Designing a minibinder against the pyocin activator PrtN

The site on PrtN, a pyocin activator protein from Pseudomonadota, poses a mixed chemical problem. Its helices present methionine, leucine and aromatic side chains, while charged groups and loops with available backbone atoms lie among them. A binder has to fit the oily surfaces without burying polar groups that have no partner.

Target sequence: MDTAFLLMAMYSGRPIIPAEEVAKGFFGLTTDKFVRKVSAGDIALPLVRMEASQKCAKGVHLNDLAAYLDERRAAAVKECQQLHGKGRFG

The starting design is a 94-residue minibinder that meets the site with its second and third helices and the loop between them.

Starting sequence: SLLRRMRRFLRRLRRKQKRILKRRAREEFADEDPDDVDDLVDDYLDDLFDLAEEIVERMIANGAGDLLDIDAIEDGFDRQFDEKLERFVAYANQ

The predicted pose of the binder on its target:
């Protein structure tokens, strides 16, 4: 699966997507709730600041979003395989 | 509805991208059976466009449909053509 290429095409080659767009589009969250979940470690996505200030706009790099989506899929596949009994008594 | 329009768009775009990529992939793998090359392109692009449809459906369900720009998406695919062939070659050699 070439998730990074898909995202690059869908976002017209924009390498960093505003956190507002990621939060709403992929997570169904407000920006503030999304940022809090990232800060708490609940969402394993680096946030890119456009400046050193804490008040600056934040974004998500497409490669990091693609890796996150791929990791979540891999975890779901592993969980499915475990439910089919291979590791139940091991 | 927006979902119906996006699904129709993605079906058209998938067909267009398959036609373009199959032509170049047959040239790249000219010593392979062209039916086998076509099948690998189908697998690669069907996986890619299935994910695209899932993302679009989620964005619409989350109320983010206004972030979907059909012309920008198609233009993005058109501009990424040379990279698309390189990425398919990497996929085919796995």
């Amino acid at each position: 699966m070439d998730t990074a290429f898909l995202l690059m095409a869908m976002y017209s080659g924009r390498p960093i997507i505003p956190a507002e767009e990621v939060a709403k589009g992929f997570f169904g969250l407000t920006t503030d709730k999304f940022v809090r979940k990232v800060s708490a470690g609940d969402i394993a996505l680096p946030l890119v600041r456009m400046e050193a200030s804490q008040k600056c706009a934040k974004g998500v790099h497409l490669n990091d979003l693609a890796a996150y989506l791929d990791e979540r899929r891999a975890a779901a596949v592993k969980e499915c395989q475990q439910l089919h009994g291979k590791g139940r008594f091991g | 509805s927006l979902l119906r329009r996006m699904r129709r768009f993605l079906r058209r775009l998938r067909r267009k991208q398959k036609r373009i990529l199959k032509r170049r992939a047959r040239e790249e793998f000219a010593d392979e059976d062209p039916d086998d090359v076509d099948d690998l392109v189908d697998d690669y692009l069907d996986d890619l466009f299935d994910l695209a449809e899932e993302i679009v459906e989620r964005m619409i369900a989350n109320g983010a449909g206004d972030l979907l720009d059909i012309d920008a998406i198609e233009d993005g695919f058109d501009r990424q053509f040379d990279e698309k062939l390189e990425r398919f070659v990497a996929y085919a050699n796995q």

Nothing here is measured at the bench: structures and outcomes alike are computed predictions. Each trial makes substitutions in the binder and is compared with the working design, the best one so far.

Trial 1 modifies the second helix through Arg58→Met + Met59→Phe. Arg58 rests against target Phe26, and Met59 against target Gly25. Predicted affinity rises, and both substitutions enter the working design. Met58 keeps the contact with target Phe26, while Phe59 reaches both Gly25 and Phe26. A more hydrophobic cover probably suits this aromatic patch, though the trial does not separate the two contributions.

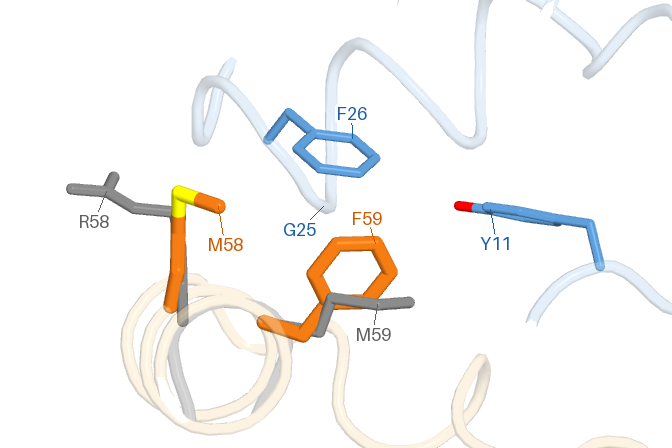
Arg58→Met + Met59→Phe, with old side chains in gray, new ones in orange, and target Tyr11, Gly25 and Phe26 in blue. Only one of the repeated predictions is pictured each time, with dashes for its possible hydrogen bonds; some don't hold up in repeat predictions, and the text doesn't count them.

Trial 2 evaluates Asn62→Gln + Phe77→Ile. Asn62, in the second helix, hydrogen-bonds to the backbone of target Gly25 and touches Gly28; Phe77, in the third, lies against target Ala9. The result is predicted to be a far looser binder than the working design. Gln62 adds a hydrogen bond to the target's Gly28 backbone and Ile77 still meets Ala9, but binder Leu48 loses target Phe5 and binder Arg79 loses its bond to target Ser12. The smaller, branched isoleucine may seat the helices differently, although either substitution could be responsible.

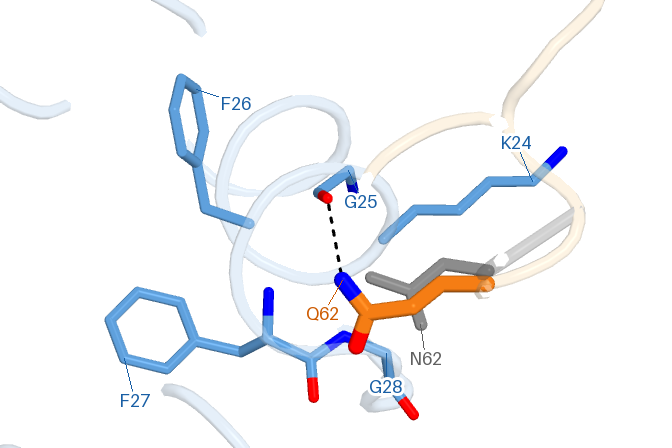
Asn62→Gln beside target residues Lys24 through Gly28.

Trial 3 makes Tyr44→Phe in the second helix, removing the hydroxyl from a residue that touches and hydrogen-bonds to target Asp2. This variant is expected to bind about the same, and Tyr44 stays. Phe44 has no lasting contact with the target, which suggests that the tyrosine's interaction is worth little, perhaps because water serves the aspartate equally well.

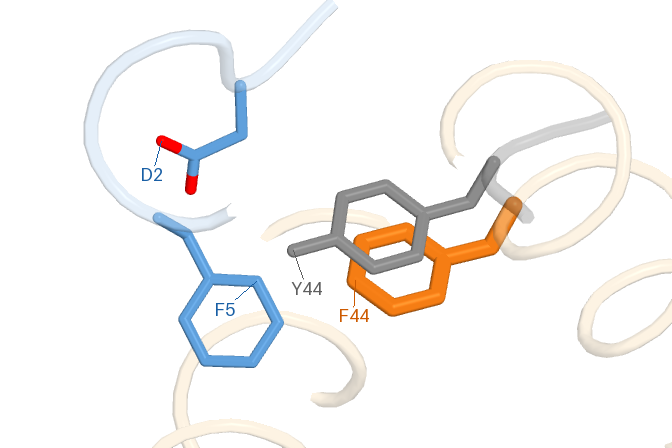
Tyr44→Phe near target Asp2 and Phe5.

In trial 4, Asn62→Tyr + Leu67→Lys is examined. Asn62 bonds to the backbone of target Gly25, and Leu67, in the loop, leans on target Glu21. Predicted binding is diminished, so neither is kept. Tyr62 spreads over target Phe26, Phe27 and Gly28 but gives up the hydrogen bond. Lys67 touches target Glu21 without forming a salt bridge, and the bridge from binder Asp66 to target Lys24 disappears. The added surface apparently fails to repay the lost polar pairings.

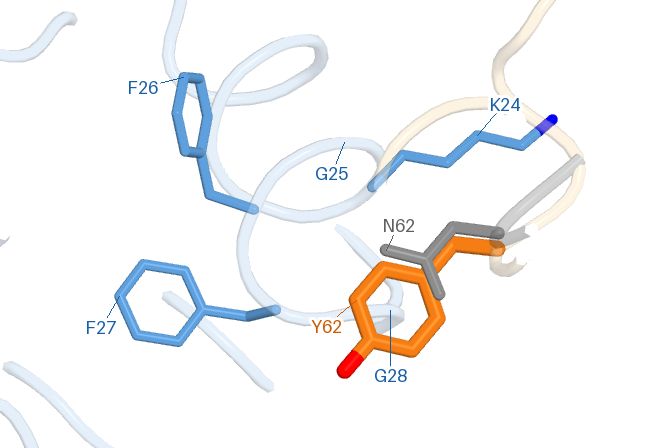
Asn62→Tyr beside target residues Lys24 through Gly28.

Trial 5 combines Asp47→Tyr + Phe59→Asn in the second helix, where Asp47 touches target Met1 and Phe59 covers target Gly25 and Phe26. The direction of predicted binding is sharply downward, and the working design stands. Tyr47 keeps target Met1 and reaches Arg73, but Asn59 meets only target Gly25. Binder Leu51, Asp66 and Ala72 also lose their respective links to target Met1, Lys24 and Ser12. A small polar amide in place of the ring is a plausible cause, though its effect is not isolated.

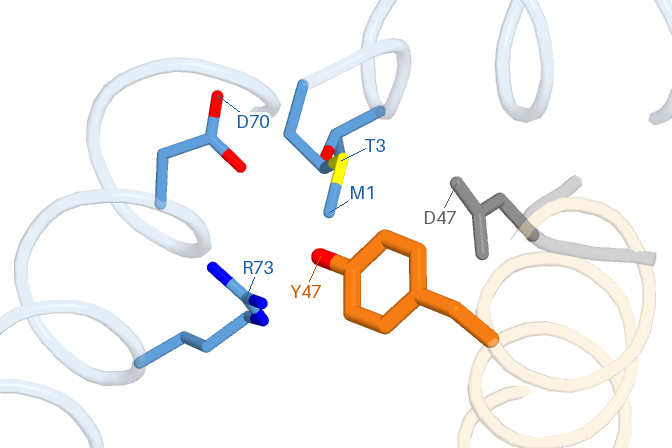
Asp47→Tyr with target Met1, Thr3, Asp70 and Arg73.

Trial 6 makes Gln80→Leu + Lys84→Gly in the third helix. Both original residues touch target Phe5, and Gln80 also meets target Met8. Following the change, the complex shows improved binding in the prediction, and both substitutions are carried forward. Leu80 contacts target Phe5, Met8 and Ala9, while Gly84 only grazes Phe5. Leucine likely matches this nonpolar patch better than an amide does. Removing the lysine may also relieve crowding, despite glycine's usual cost to helix stability.

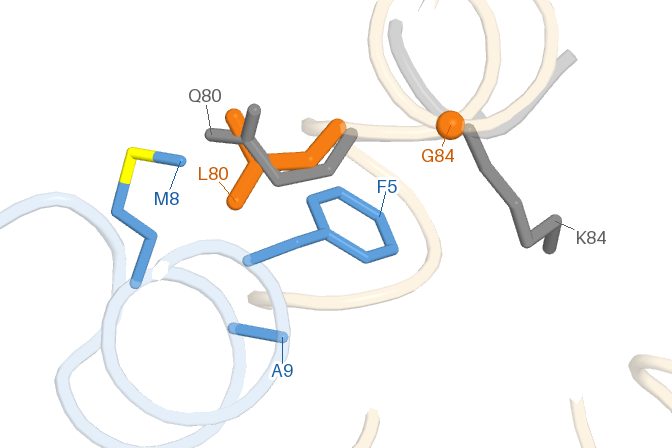
Gln80→Leu + Lys84→Gly with target Phe5, Met8 and Ala9.

Trial 7 alters the binder through Ala64→Ile + Phe77→Leu. Ala64 sits in the loop against target Lys24, and Phe77 rests on target Ala9. Predicted affinity falls steeply, and the pair is dropped. The binder can no longer be placed reliably on the target, so there are no contacts to interpret. Extra bulk in the loop and loss of the ring are both possible causes.

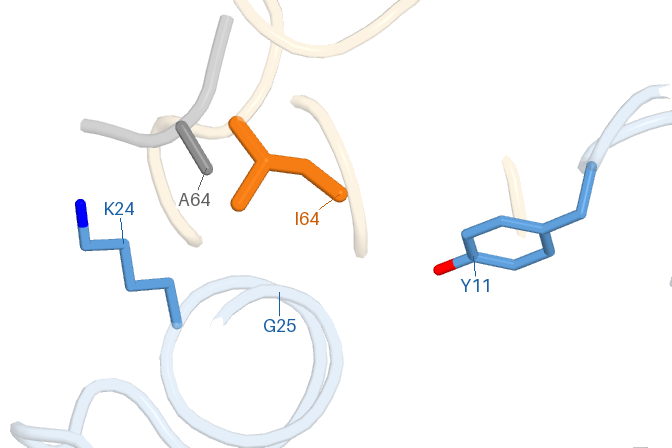
Ala64→Ile with target Tyr11, Lys24 and Gly25.

Under evaluation in trial 8 is Ala72→Glu, at a third-helix residue whose backbone hydrogen-bonds to target Ser12. The modelled binder is about as tight as the working design, which keeps Ala72. Glu72 only brushes target Ala9 and Ser12. The carboxylate finds no charged partner on the target and probably stays mostly in water.

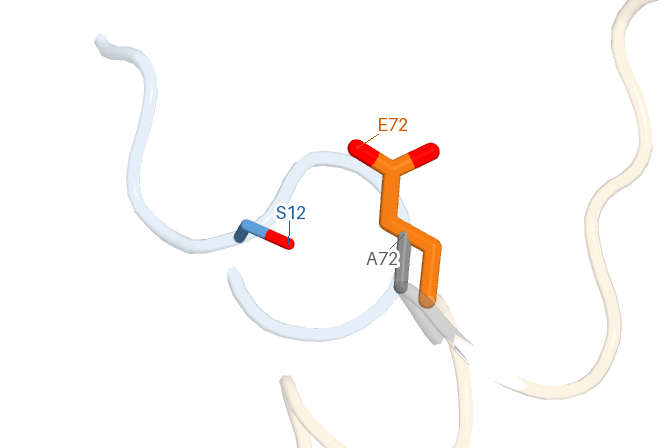
Ala72→Glu beside target Ser12.

Trial 9 swaps two third-helix side chains with Phe77→Leu + Leu80→Phe. Phe77 touches target Ala9, and Leu80 touches target Phe5, Met8 and Ala9. This variant is predicted to bind far worse and is set aside. The binder shifts: Leu77 scarcely reaches target Leu6 and Ala9, and Phe80 lies on target Asp2 and Phe5. Binder Leu51 and Glu54 pick up target Arg73, but binder Ala72 loses its hydrogen bond to target Ser12, and binder Arg87 its salt bridge to target Asp2. Composition is unchanged, so the placement of bulk seems to matter.

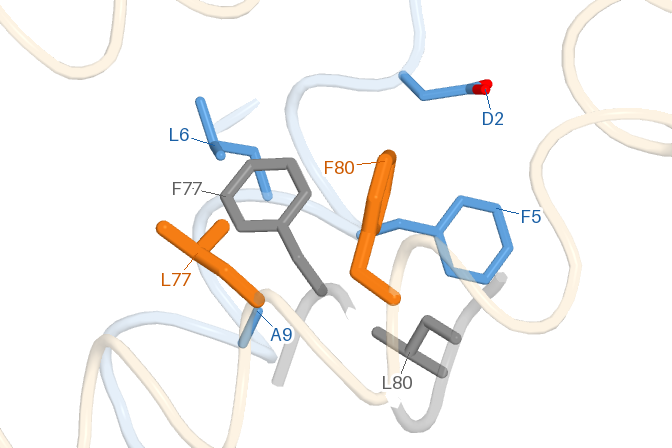
Phe77→Leu + Leu80→Phe, with the old binder laid onto the new pose, near target Asp2, Phe5, Leu6 and Ala9.

Trial 10 examines Phe59→Met + Gly84→Ser. Phe59 spans target Gly25 and Phe26, while Gly84 hardly meets target Phe5. Computed binding is diminished, and the working design is unchanged. Ser84 now contacts target Phe5, but Met59 reaches only target Gly25, as in the starting design. Losing the contact between aromatic rings is a likely cost, and the serine may add to it.

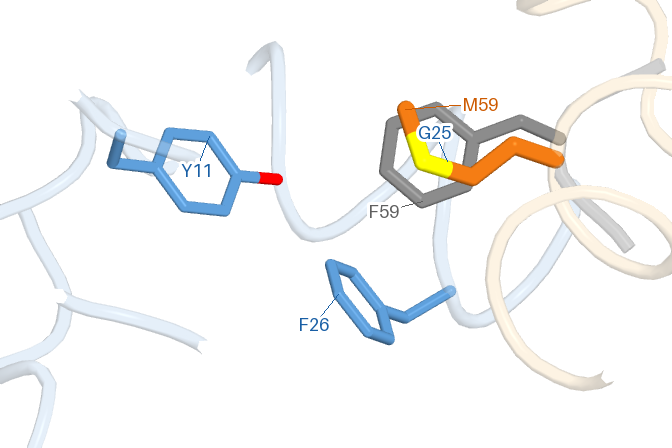
Phe59→Met with target Tyr11, Gly25 and Phe26.

Trial 11 makes Tyr44→Trp, replacing the residue that touches and hydrogen-bonds to target Asp2. Predicted binding moves upward, and Trp44 joins the working design. It trades the aspartate for contact with target Phe5. Since phenylalanine at position 44 makes no steady contact and changes little, the gain probably comes from the larger indole reaching the target's ring.

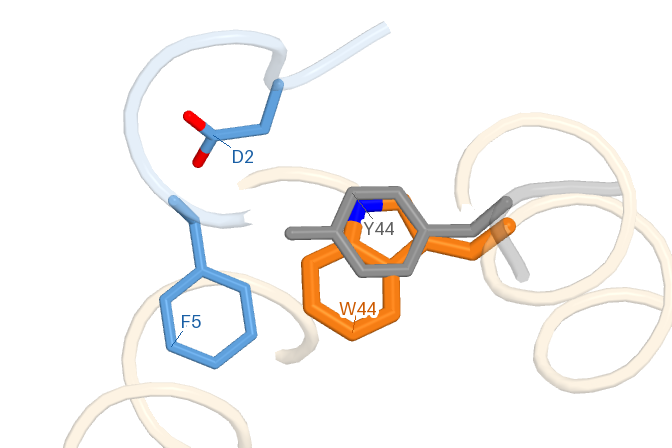
Tyr44→Trp near target Asp2 and Phe5.

Trial 12 introduces Phe59→Pro + Ala64→Ile, where Phe59 covers target Gly25 and Phe26 and Ala64 touches target Lys24. Following these substitutions, the modelled complex shows severely impaired binding, and neither is retained. No dependable binding arrangement emerges. Proline lacks the amide hydrogen that a helix uses and may distort the second helix. Ile64 also accompanies the same uncertainty in trial 7, so it is a suspect too.

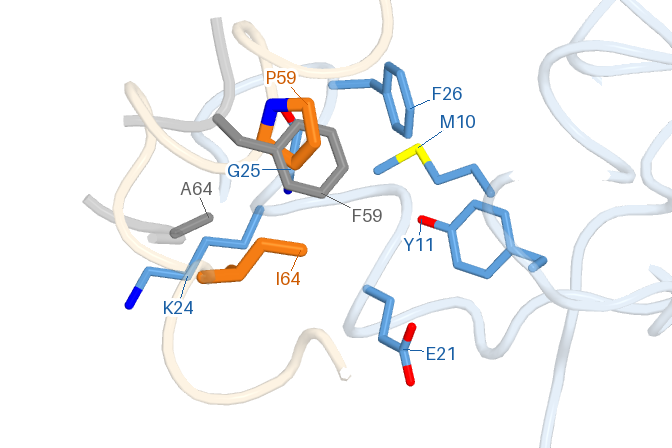
Phe59→Pro + Ala64→Ile with target Met10, Tyr11, Glu21 and Lys24 through Phe26.

In trial 13 the binder is modified through Leu80→Gln + Gly84→Ile. Leu80 lies across target Phe5, Met8 and Ala9, with Gly84 just in reach of Phe5. Expected affinity falls a long way, and the pair is discarded. Both new residues contact only target Phe5. Binder Trp44 loses that ring, binder Leu48 loses target Asp2, and binder Arg79 loses its bond to target Ser12. Glutamine seems to cover the nonpolar patch poorly, while isoleucine may crowd out the tryptophan.

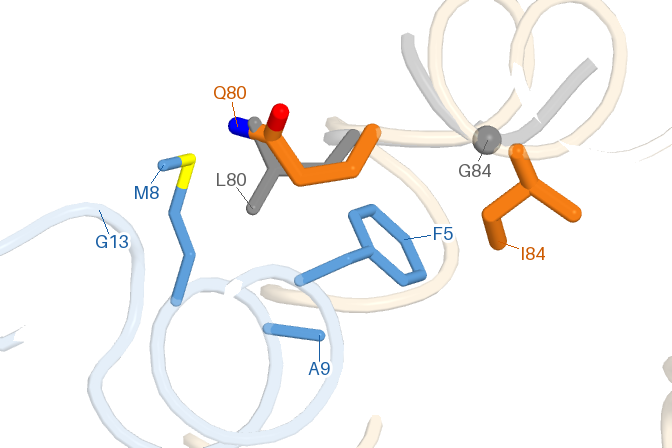
Leu80→Gln + Gly84→Ile with target Phe5, Met8, Ala9 and Gly13.

Trial 14 evaluates Phe59→Leu alone, at the contact with target Gly25 and Phe26. The resulting binder is predicted to be looser than the working design, so Phe59 stays. Leu59 touches the same two residues, so the contacts do not explain the difference. A flat ring may fit against glycine and phenylalanine more closely, which would agree with the methionine, asparagine and proline variants.

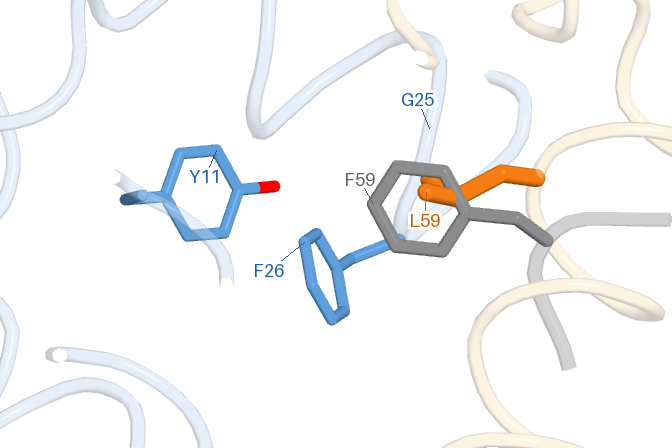
Phe59→Leu with target Tyr11, Gly25 and Phe26.

In trial 15, Ile73→Tyr + Gly84→Phe is examined in the third helix. Ile73 rests on target Met10, and Gly84 skims target Phe5. Modelled binding is diminished, and neither is adopted. Tyr73 keeps target Met10, and binder Phe84 and Phe77 both meet target Phe5. However, binder Trp44 loses that ring and binder Ala72 loses its bond to target Ser12. Bulk at position 84 may again compete with the tryptophan, though the tyrosine's share is unknown.

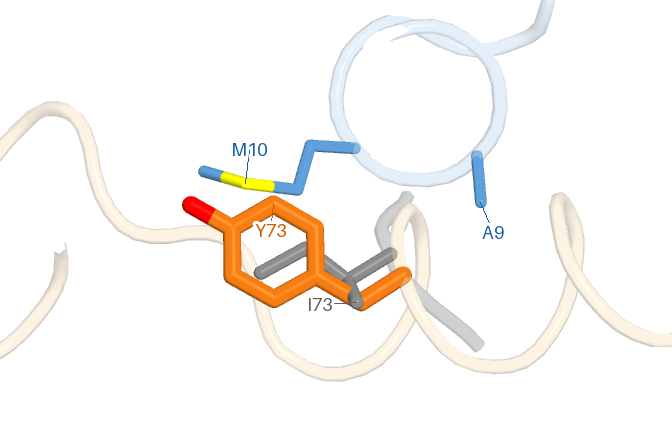
Ile73→Tyr beside target Ala9 and Met10.

Trial 16 makes Leu48→Met + Gly84→Val. Leu48, in the second helix, touches target Asp2 and Phe5, and Gly84 lies at the edge of that ring. Predicted binding is reduced, and the working design stands. Met48 contacts target Phe5 and Leu6, while Val84 meets Phe5 and binder Trp44 loses it. Isoleucine, phenylalanine and valine at position 84 all coincide with this loss, which suggests crowding, although each comes with a second substitution.

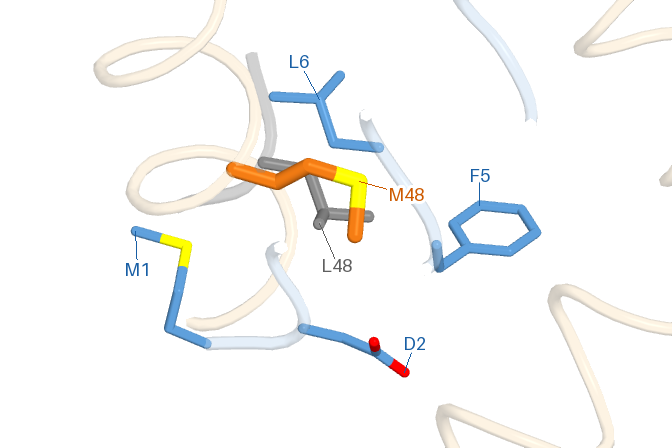
Leu48→Met with target Met1, Asp2, Phe5 and Leu6.

The best design overall comes from trial 11 and carries Tyr44→Trp + Arg58→Met + Met59→Phe + Gln80→Leu + Lys84→Gly. It is predicted to bind far better than the starting design, with a confidently modelled interface.

Final sequence: SLLRRMRRFLRRLRRKQKRILKRRAREEFADEDPDDVDDLVDDWLDDLFDLAEEIVEMFIANGAGDLLDIDAIEDGFDRLFDEGLERFVAYANQ

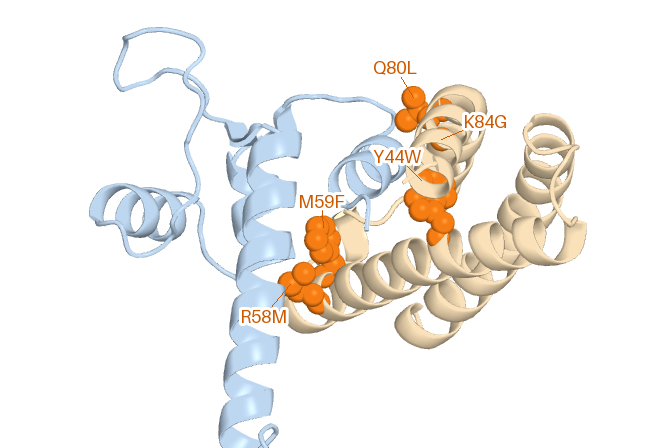
The whole final complex, with the target in pale blue, the binder in pale orange and the side chains that differ from the start as orange spheres.

Against this target, the predictions favor closely fitted nonpolar side chains around two phenylalanines. Near target Phe26, they favor an aromatic ring at binder position 59, supported by Ile55 and Met58. Near target Phe5, they favor a large indole at binder position 44 and, on the evidence of paired substitutions, leucine at 80 with glycine at 84. Binder Leu48, Leu51, Ala52, Ile73 and Phe77 complete the hydrophobic face. The best design also keeps hydrogen bonds from binder Asn62 and Arg79 to the target backbone at Gly25 and Ser12, and salt bridges from binder Asp66 and Arg87 to target Lys24 and Asp2.

The predictions disfavor nonaromatic residues at binder position 59. They also disfavor variants that replace Phe77 or Leu80, enlarge Ala64 or put a side chain at 84, though none of these changes is tested alone. A new contact is a poor guide by itself, since several variants gain one, lose established interactions elsewhere and are predicted to bind less well.